Designing a minibinder against a Lentisphaerota helix-turn-helix protein

Target sequence, possibly one domain of the protein: MKTDKELKIEVKQFATNIDRLAAEQKAARKARLEAPENAEAVERIQSAMEIAEQLYKARKEANITQKELAERLNTSQAAIARMERGRLNLTIQTVIRYAAACGKKVAIL

Starting binder, 69 residues: MDEEIDELMDIYFTFLKIEKVFQEAYELFKKEPSEDPDTRKAFEKLIKKYYKLTNEVEIEMIKELKNSS

Modelled complex:
């Protein structure tokens, strides 16, 4: 049977261990994402995520469901969902069609 | 090749989407930790497994992209 003091030490050690694991993860990921040899790959991943986020926002701002957008584009709801999750080989034509169906335009600034 | 990269991207994006929920659970459990040592150990194992899987997917995805460019 543990004393209150012994329990407090164990709980504090647990919190310290958890913080250390989180810090190690953050440091490892930062080093990986900032490594010069990974720069092009990381940029492609980040760009795909940004495009996916913009597609999602465009549909939400149009106030339509994935099913409704799929009908407008003569495709499946699953295809819409995949585009909104992130795809590395999404064509500019597909992005333009998606945006137009949401009442949006694609621009290079 | 494109199918494999798309599958990795789906998995990776899924991990990033649940990261927010995972972080909220992590902070709550740290603030109000269980007095049961088995419960604390289980949570520590969960954190380790989540980080391991997320790292492995990210590493593999970067590797595949570098090979395909």
């Amino acid at each position: 049977m543990k004393t209150d003091k012994e329990l407090k030490i164990e709980v504090k050690q647990f919190a310290t261990n958890i913080d250390r694991l989180a810090a190690e993860q953050k440091a490892a990921r930062k080093a990986r994402l900032e490594a010069p040899e990974n720069a092009e790959a990381v940029e492609r991943i980040q760009s795909a995520m940004e495009i996916a986020e913009q597609l999602y926002k465009a549909r939400k701002e149009a106030n339509i469901t994935q099913k409704e957008l799929a009908e407008r584009l003569n495709t499946s709801q699953a295809a819409i969902a995949r585009m909104e999750r992130g795809r590395l080989n999404l064509t500019i034509q597909t992005v333009i069609r998606y945006a137009a169906a949401c009442g949006k335009k694609v621009a290079i600034l | 090749m494109d199918e494999e990269i798309d599958e990795l991207m789906d998995i990776y994006f899924t991990f990033l989407k649940i990261e927010k929920v995972f972080q909220e659970a992590y902070e709550l459990f740290k603030k109000e930790p269980s007095e049961d040592p088995d419960t604390r150990k289980a949570f520590e194992k969960l954190i380790k497994k989540y980080y391991k899987l997320t790292n492995e997917v990210e590493i593999e995805m970067i590797k595949e992209l570098k090979n395909s460019s």

The site runs along the target's helices, from Leu7 to Met49, and takes in Arg85 and the loop from Gly86 to Asn89. It mixes nonpolar side chains, such as Phe14, Ile18 and Ile45, with charged ones, such as Arg29 and Arg32. The binder meets it with two helices joined by a loop.

All structures and binding outcomes here come from computation, and none has been measured. Each variant edits the incumbent, the best binder so far, and is compared with it.

Variant 1. What happens with D2N and D6Y in helix 1 and I62V in helix 2? Result: The predicted effect is strongly negative, and the starting design remains the incumbent. Binder Asp6 forms a salt bridge with target Arg87, whereas Tyr6 lies against target Arg87 and Leu88 and hydrogen-bonds to Asn89. The shorter Val62 keeps target Asn38 but loses Arg32, and Asn2 gives up a faint contact with target Asn89. The lost charge pair and the lost reach are both plausible costs.

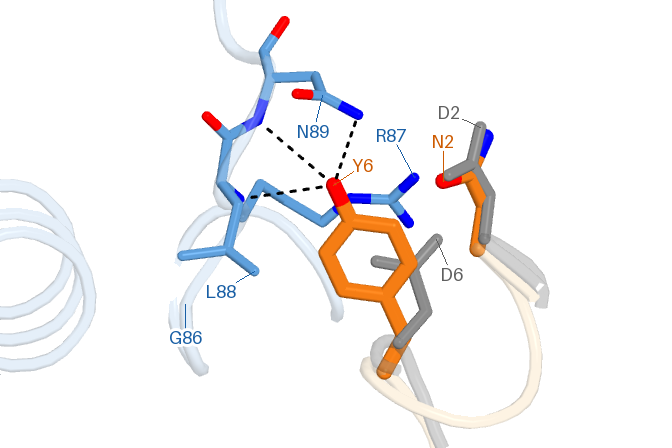
D6Y and D2N beside target Gly86, Arg87, Leu88 and Asn89, with old side chains gray, new ones orange and target residues blue. The close-ups each come from a single predicted structure, whose polar contacts are dashed; the text follows the consensus of the predictions, so the two can differ.

Variant 2. How does the binder fare with M1S at its N-terminus, D6Q in helix 1 and Y51F in helix 2? Result: The modelled interaction gets stronger, and all three edits enter the incumbent. Binder Gln6 trades the salt bridge for hydrogen bonds to the backbone of target Gly86 and Leu88, while resting against Arg87. Phe51 meets target Leu21, Ala22 and Gln25 as tyrosine does, so the hydroxyl seems dispensable. Position 1 has no lasting contact either way. An amide suits exposed backbone, which may explain the gain, though no edit is isolated.

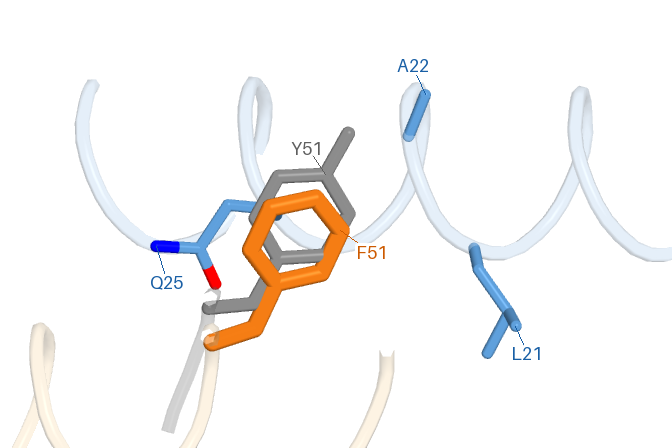
Y51F beside target Leu21, Ala22 and Gln25.

Variant 3. What follows from F13V and Y26I in helix 1 and E35M in the connecting loop? Result: The predicted effect is neutral, so the incumbent stays. Binder Phe13 spans target Ile45, Met49, Arg85 and Gly86, while Val13 reaches only Met49. Ile26 keeps target Ile18, and Met35 leaves target Leu7. Binder Phe29 and Pro33 also lose their contacts around target Phe14. The contacts do not explain why these losses cost so little.

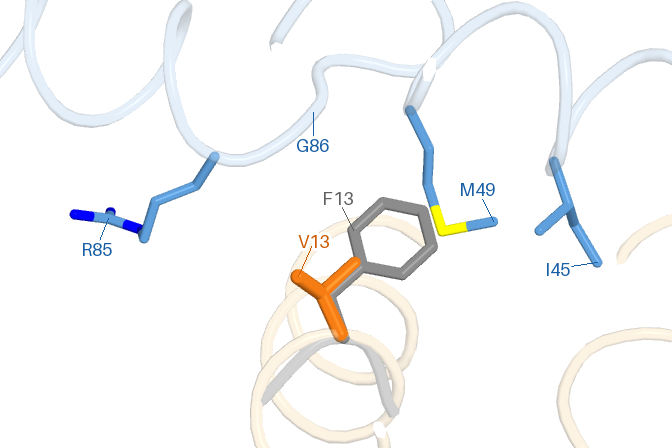
F13V beside target Ile45, Met49, Arg85 and Gly86.

Variant 4. What about E19Q in helix 1, with R40Y and K66M in helix 2? Result: This combination is computed to be unfavorable and is dropped. Binder Gln19 replaces a salt bridge to target Arg29 with a hydrogen bond to Gln25. Tyr40 touches target Val11 and Phe14 but lacks arginine's salt bridge to Glu10. Met66 cannot make lysine's hydrogen bond to target Asn38. Each edit removes a charge that has a partner, and the new contacts apparently do not compensate.

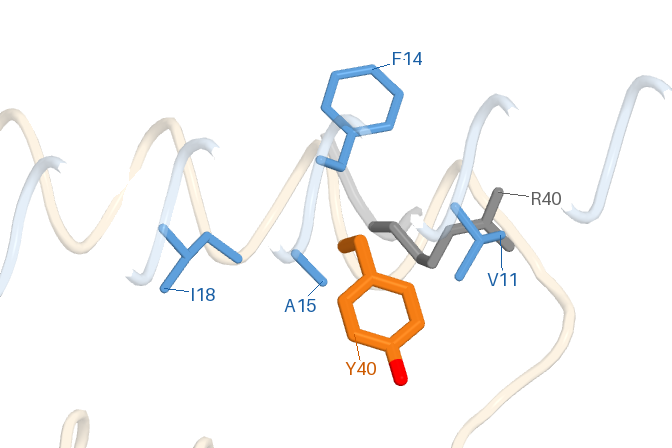
R40Y beside target Val11, Phe14, Ala15 and Ile18, with the old binder laid onto the new pose.

Variant 5. What do R40N and E58D, both in helix 2, do? Result: The modelled interaction gets much weaker, and neither edit is kept. Binder Asn40 stays against target Phe14 but loses the salt bridge to Glu10, as Tyr40 does. Asp58 retains the salt bridges to target Arg29 and Arg32. The missing charge at 40 is the visible suspect, although the shorter acid at 58 might also constrain how the helix sits.

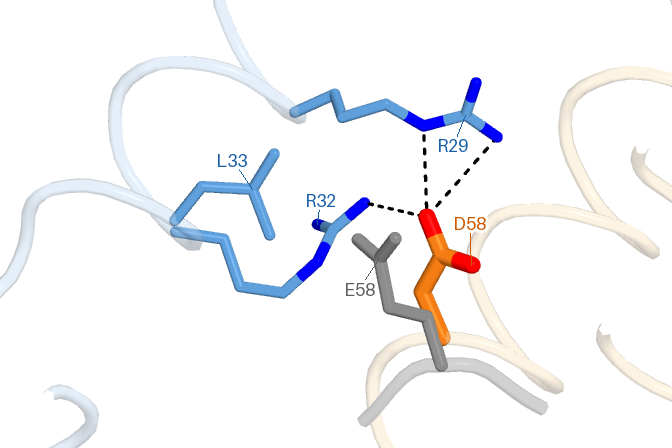
E58D beside target Arg29, Arg32 and Leu33.

Variant 6. How do Y26I in helix 1 and L65F in helix 2 affect the design? Result: The predicted effect is negative, and the incumbent holds. Binder Ile26 only grazes target Ile18, which tyrosine contacts fully. Phe65 keeps leucine's partners, target Ala41, Ile45 and Leu88, and adds Arg44. Since Y26I is tolerated in variant 3, the ring at 65 may fit this patch poorly, though the accompanying edits differ.

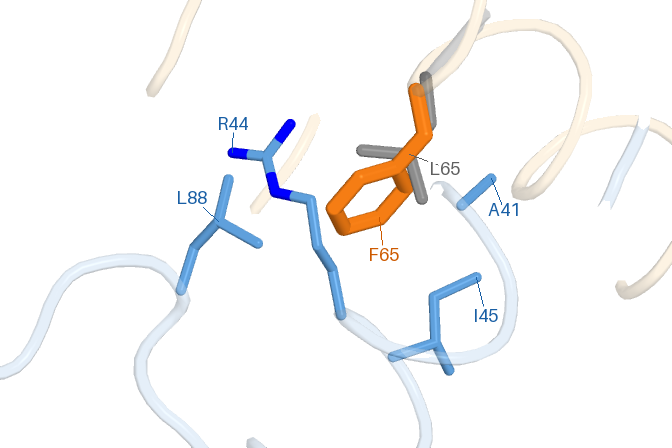
L65F beside target Ala41, Arg44, Ile45 and Leu88.

Variant 7. What comes of F43M and E58W in helix 2, with S69V at the C-terminus? Result: The set is computed to be highly unfavorable and is discarded. Binder Trp58 lies against target Arg32 but cannot form glutamate's salt bridges to Arg29 and Arg32. Binder Ile62 also loses that Arg32 contact. Met43 keeps target Phe14, and position 69 remains marginal. Leaving the arginines without their acid partner is the likeliest cost.

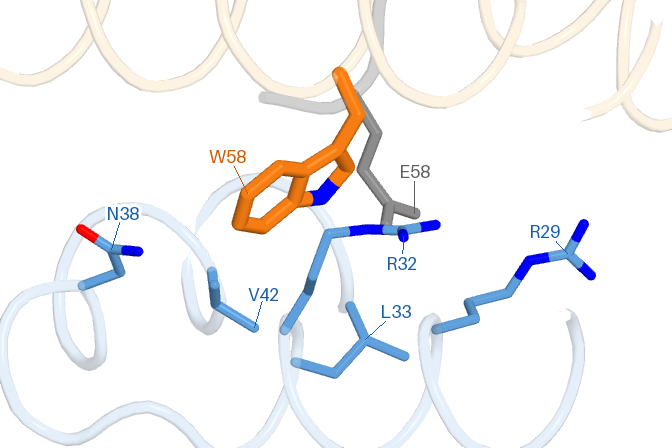
E58W beside target Arg29, Arg32, Leu33, Asn38 and Val42.

Variant 8. What happens when the connecting loop takes P33E and E35Y? Result: The modelled interaction gets weaker, so the loop stays as it is. Binder Pro33 sits against target Val11 and Phe14, while Glu33 keeps only Val11. Tyr35 loses target Leu7. Variant 3 sheds these contacts without penalty, so the cause may instead be the loss of proline's rigidity, or a charge placed beside a nonpolar patch.

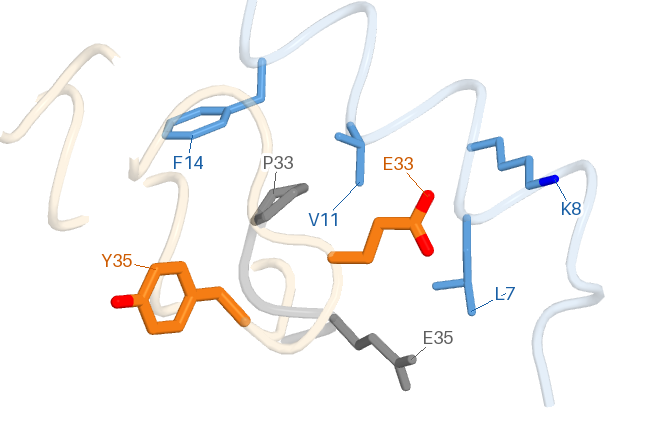
P33E and E35Y beside target Leu7, Lys8, Val11 and Phe14.

Variant 9. How does helix 1 respond to I5L and F13I? Result: The predicted effect is positive, and both edits join the incumbent. Binder Leu5 touches target Leu88, as isoleucine does. Ile13 keeps target Met49 and Arg85 but gives up the ring's contacts with Ile45 and Gly86, while binder Leu65 gains target Arg44. Smaller bulk at 13, or leucine's greater liking for helices, may help; the contacts alone do not explain the gain.

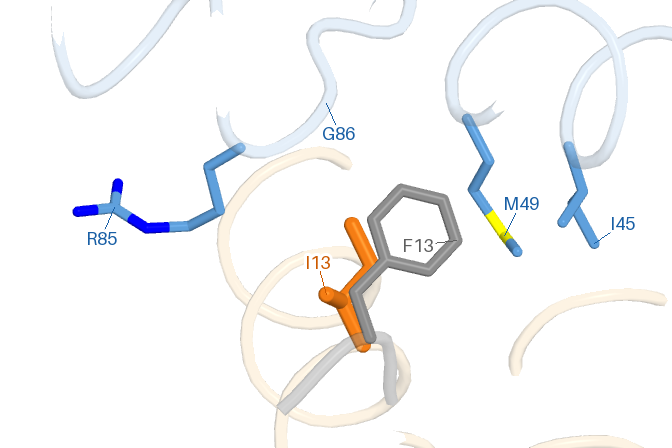
F13I beside target Ile45, Met49, Arg85 and Gly86.

Variant 10. What is the effect of Q6L in helix 1, with P33I and E35V in the loop? Result: The modelled interaction gets far weaker, and the incumbent is unchanged. Binder Leu6 cannot make glutamine's hydrogen bonds to the backbone of target Gly86 and Leu88, and it loses steady contact altogether. Ile33 only brushes target Leu7 and Val11, and Val35 leaves Leu7. Losing the amide and the proline probably weakens two separate parts of the interface.

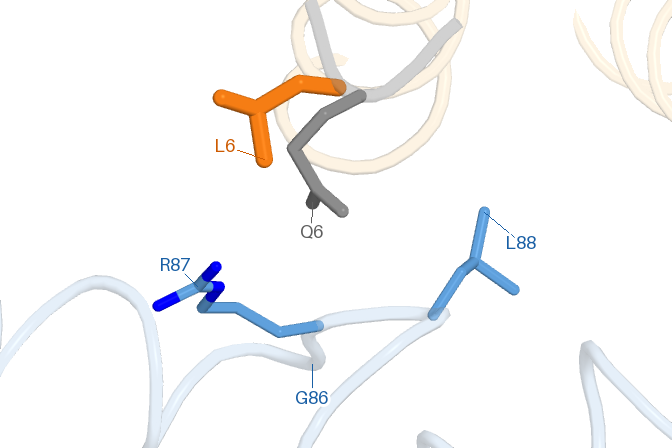
Q6L beside target Gly86, Arg87 and Leu88.

Variant 11. Where do L5F in helix 1 and K48R in helix 2 lead? Result: The pair is computed to be very unfavorable and is set aside. Binder Phe5 keeps target Leu88 and adds Ile45, but binder Gln6 loses its hydrogen bond to Leu88, and Met9 loses that residue too. Arg48 keeps target Leu21 while bringing its positive charge close to target Arg20. Crowding by the ring and charge repulsion could both contribute.

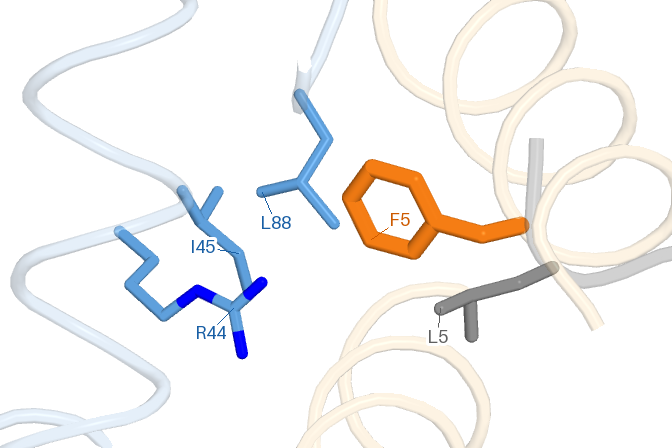
L5F beside target Arg44, Ile45 and Leu88.

Variant 12. What do L5S and M9F in helix 1 and E35T in the loop bring? Result: The modelled interaction is about the same, and the edits are not adopted. Binder Ser5 scarcely reaches target Leu88. Phe9 keeps methionine's partners, target Ile45, Met49 and Leu88, and adds Ala48 and Gly86, while binder Ile13 loses target Arg85. Thr35 keeps target Leu7. Gains and losses may cancel, or each may matter little.

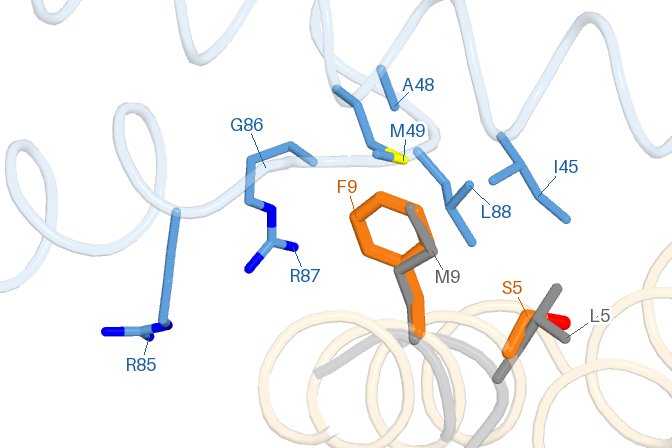
M9F and L5S beside target Ile45, Ala48, Met49, Arg85, Gly86, Arg87 and Leu88.

Variant 13. What if L5S in helix 1 is paired with N55A in helix 2? Result: The predicted effect is negligible, leaving the incumbent in place. Binder Ser5 again only skims target Leu88. Ala55 lacks asparagine's hydrogen bonds to target Gln25 and Arg32, although binder Glu19 picks up one to Gln25. Neither original side chain seems essential, perhaps because hydrogen bonds that compete with water often add little.

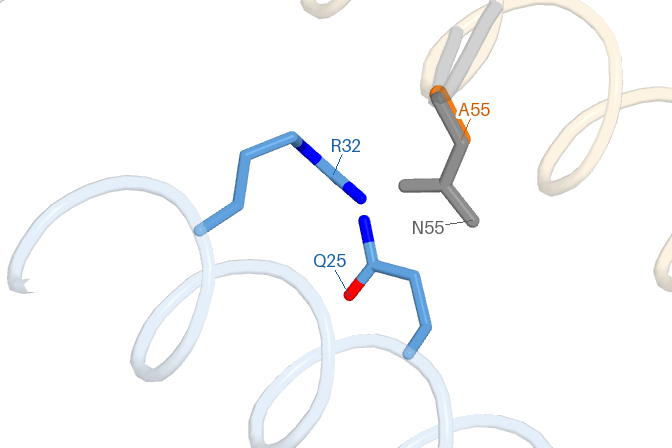
N55A beside target Gln25 and Arg32.

Variant 14. How do T54H and E58F in helix 2 fare? Result: The predicted effect is sharply negative, and both are dropped. Binder His54 hydrogen-bonds to target Arg29, which threonine hardly reaches. Phe58 rests against target Arg32 and Leu33 but forfeits the salt bridges to Arg29 and Arg32. Binder Ile59 and Ile62 lose that Arg32 contact as well. As with Trp58, a ring appears to be a poor substitute for the acid.

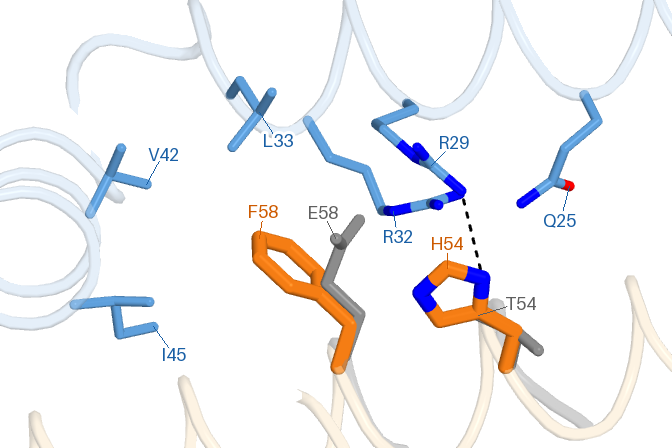
E58F and T54H beside target Gln25, Arg29, Arg32, Leu33, Val42 and Ile45.

Variant 15. What do M9F in helix 1 and E35T in the loop do with binder Leu5 retained? Result: The pair is computed to be neutral and is not carried forward. Binder Phe9 keeps target Ile45 and Leu88 and exchanges Met49 for Ala48 and Gly86. Thr35 holds target Leu7, and Ile13 again loses target Arg85. Variant 12 differs only by L5S, so leucine at 5 seems to add little here.

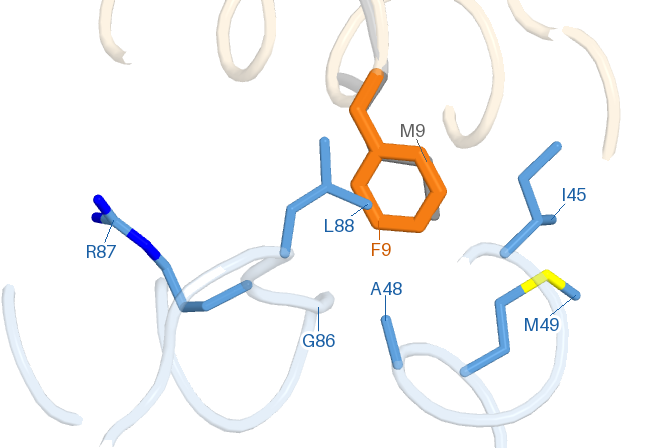
M9F beside target Ile45, Ala48, Met49, Gly86, Arg87 and Leu88.

Variant 16. What results from L5F in helix 1, with I59N and I62T in helix 2? Result: The modelled interaction gets much weaker, and the incumbent stays. The variant cannot be placed reliably on the target, so its contacts are unknown. In the incumbent, binder Leu5 meets target Leu88, Ile59 meets target Arg32, and Ile62 meets target Arg32 and Asn38. Smaller polar residues may cover the arginine's long carbon chain poorly, and Phe5 may again crowd its neighbors.

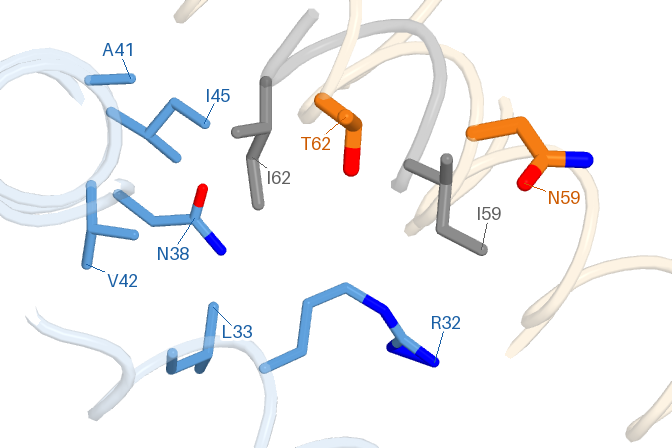
I62T and I59N beside target Arg32, Leu33, Asn38, Ala41, Val42 and Ile45, with the variant laid onto the earlier design's pose.

The best design overall is variant 9, which carries M1S, I5L, D6Q, F13I and Y51F. It has a confidently modelled interface and is predicted to bind better than the start.

Final binder: SDEELQELMDIYITFLKIEKVFQEAYELFKKEPSEDPDTRKAFEKLIKKYFKLTNEVEIEMIKELKNSS

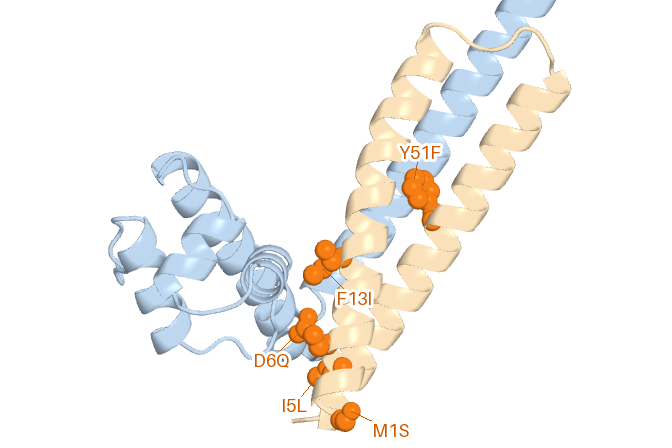
The whole final complex, with the target pale blue, the binder pale orange and side chains that differ from the start as orange spheres.

What does this target want? Because edits come in groups, each preference is an inference. The predictions favor glutamine at binder position 6, bonding to the backbone of target Gly86 and Leu88. They favor Arg40 opposite target Glu10, and Glu58 opposite target Arg29 and Arg32. Every variant replacing Arg40 or Glu58 fares worse, even the one with aspartate at 58.

Around these polar anchors, the predictions favor nonpolar side chains of suitable size: binder Ile13 against target Met49, Phe51 against target Leu21 and Ala22, Ile59 and Ile62 along target Arg32, and Leu65 against target Ile45 and Leu88. They also favor keeping binder Pro33 beside target Val11 and Phe14. Binder positions 9, 35 and 55 tolerate some change, and position 5 accepts leucine or serine.

The predictions weigh against aromatic rings at binder positions 5, 6, 58 and 65, smaller residues at 62, and arginine at 48 near target Arg20. Added contacts alone are a poor guide on this surface, especially when they displace a salt bridge or a backbone hydrogen bond.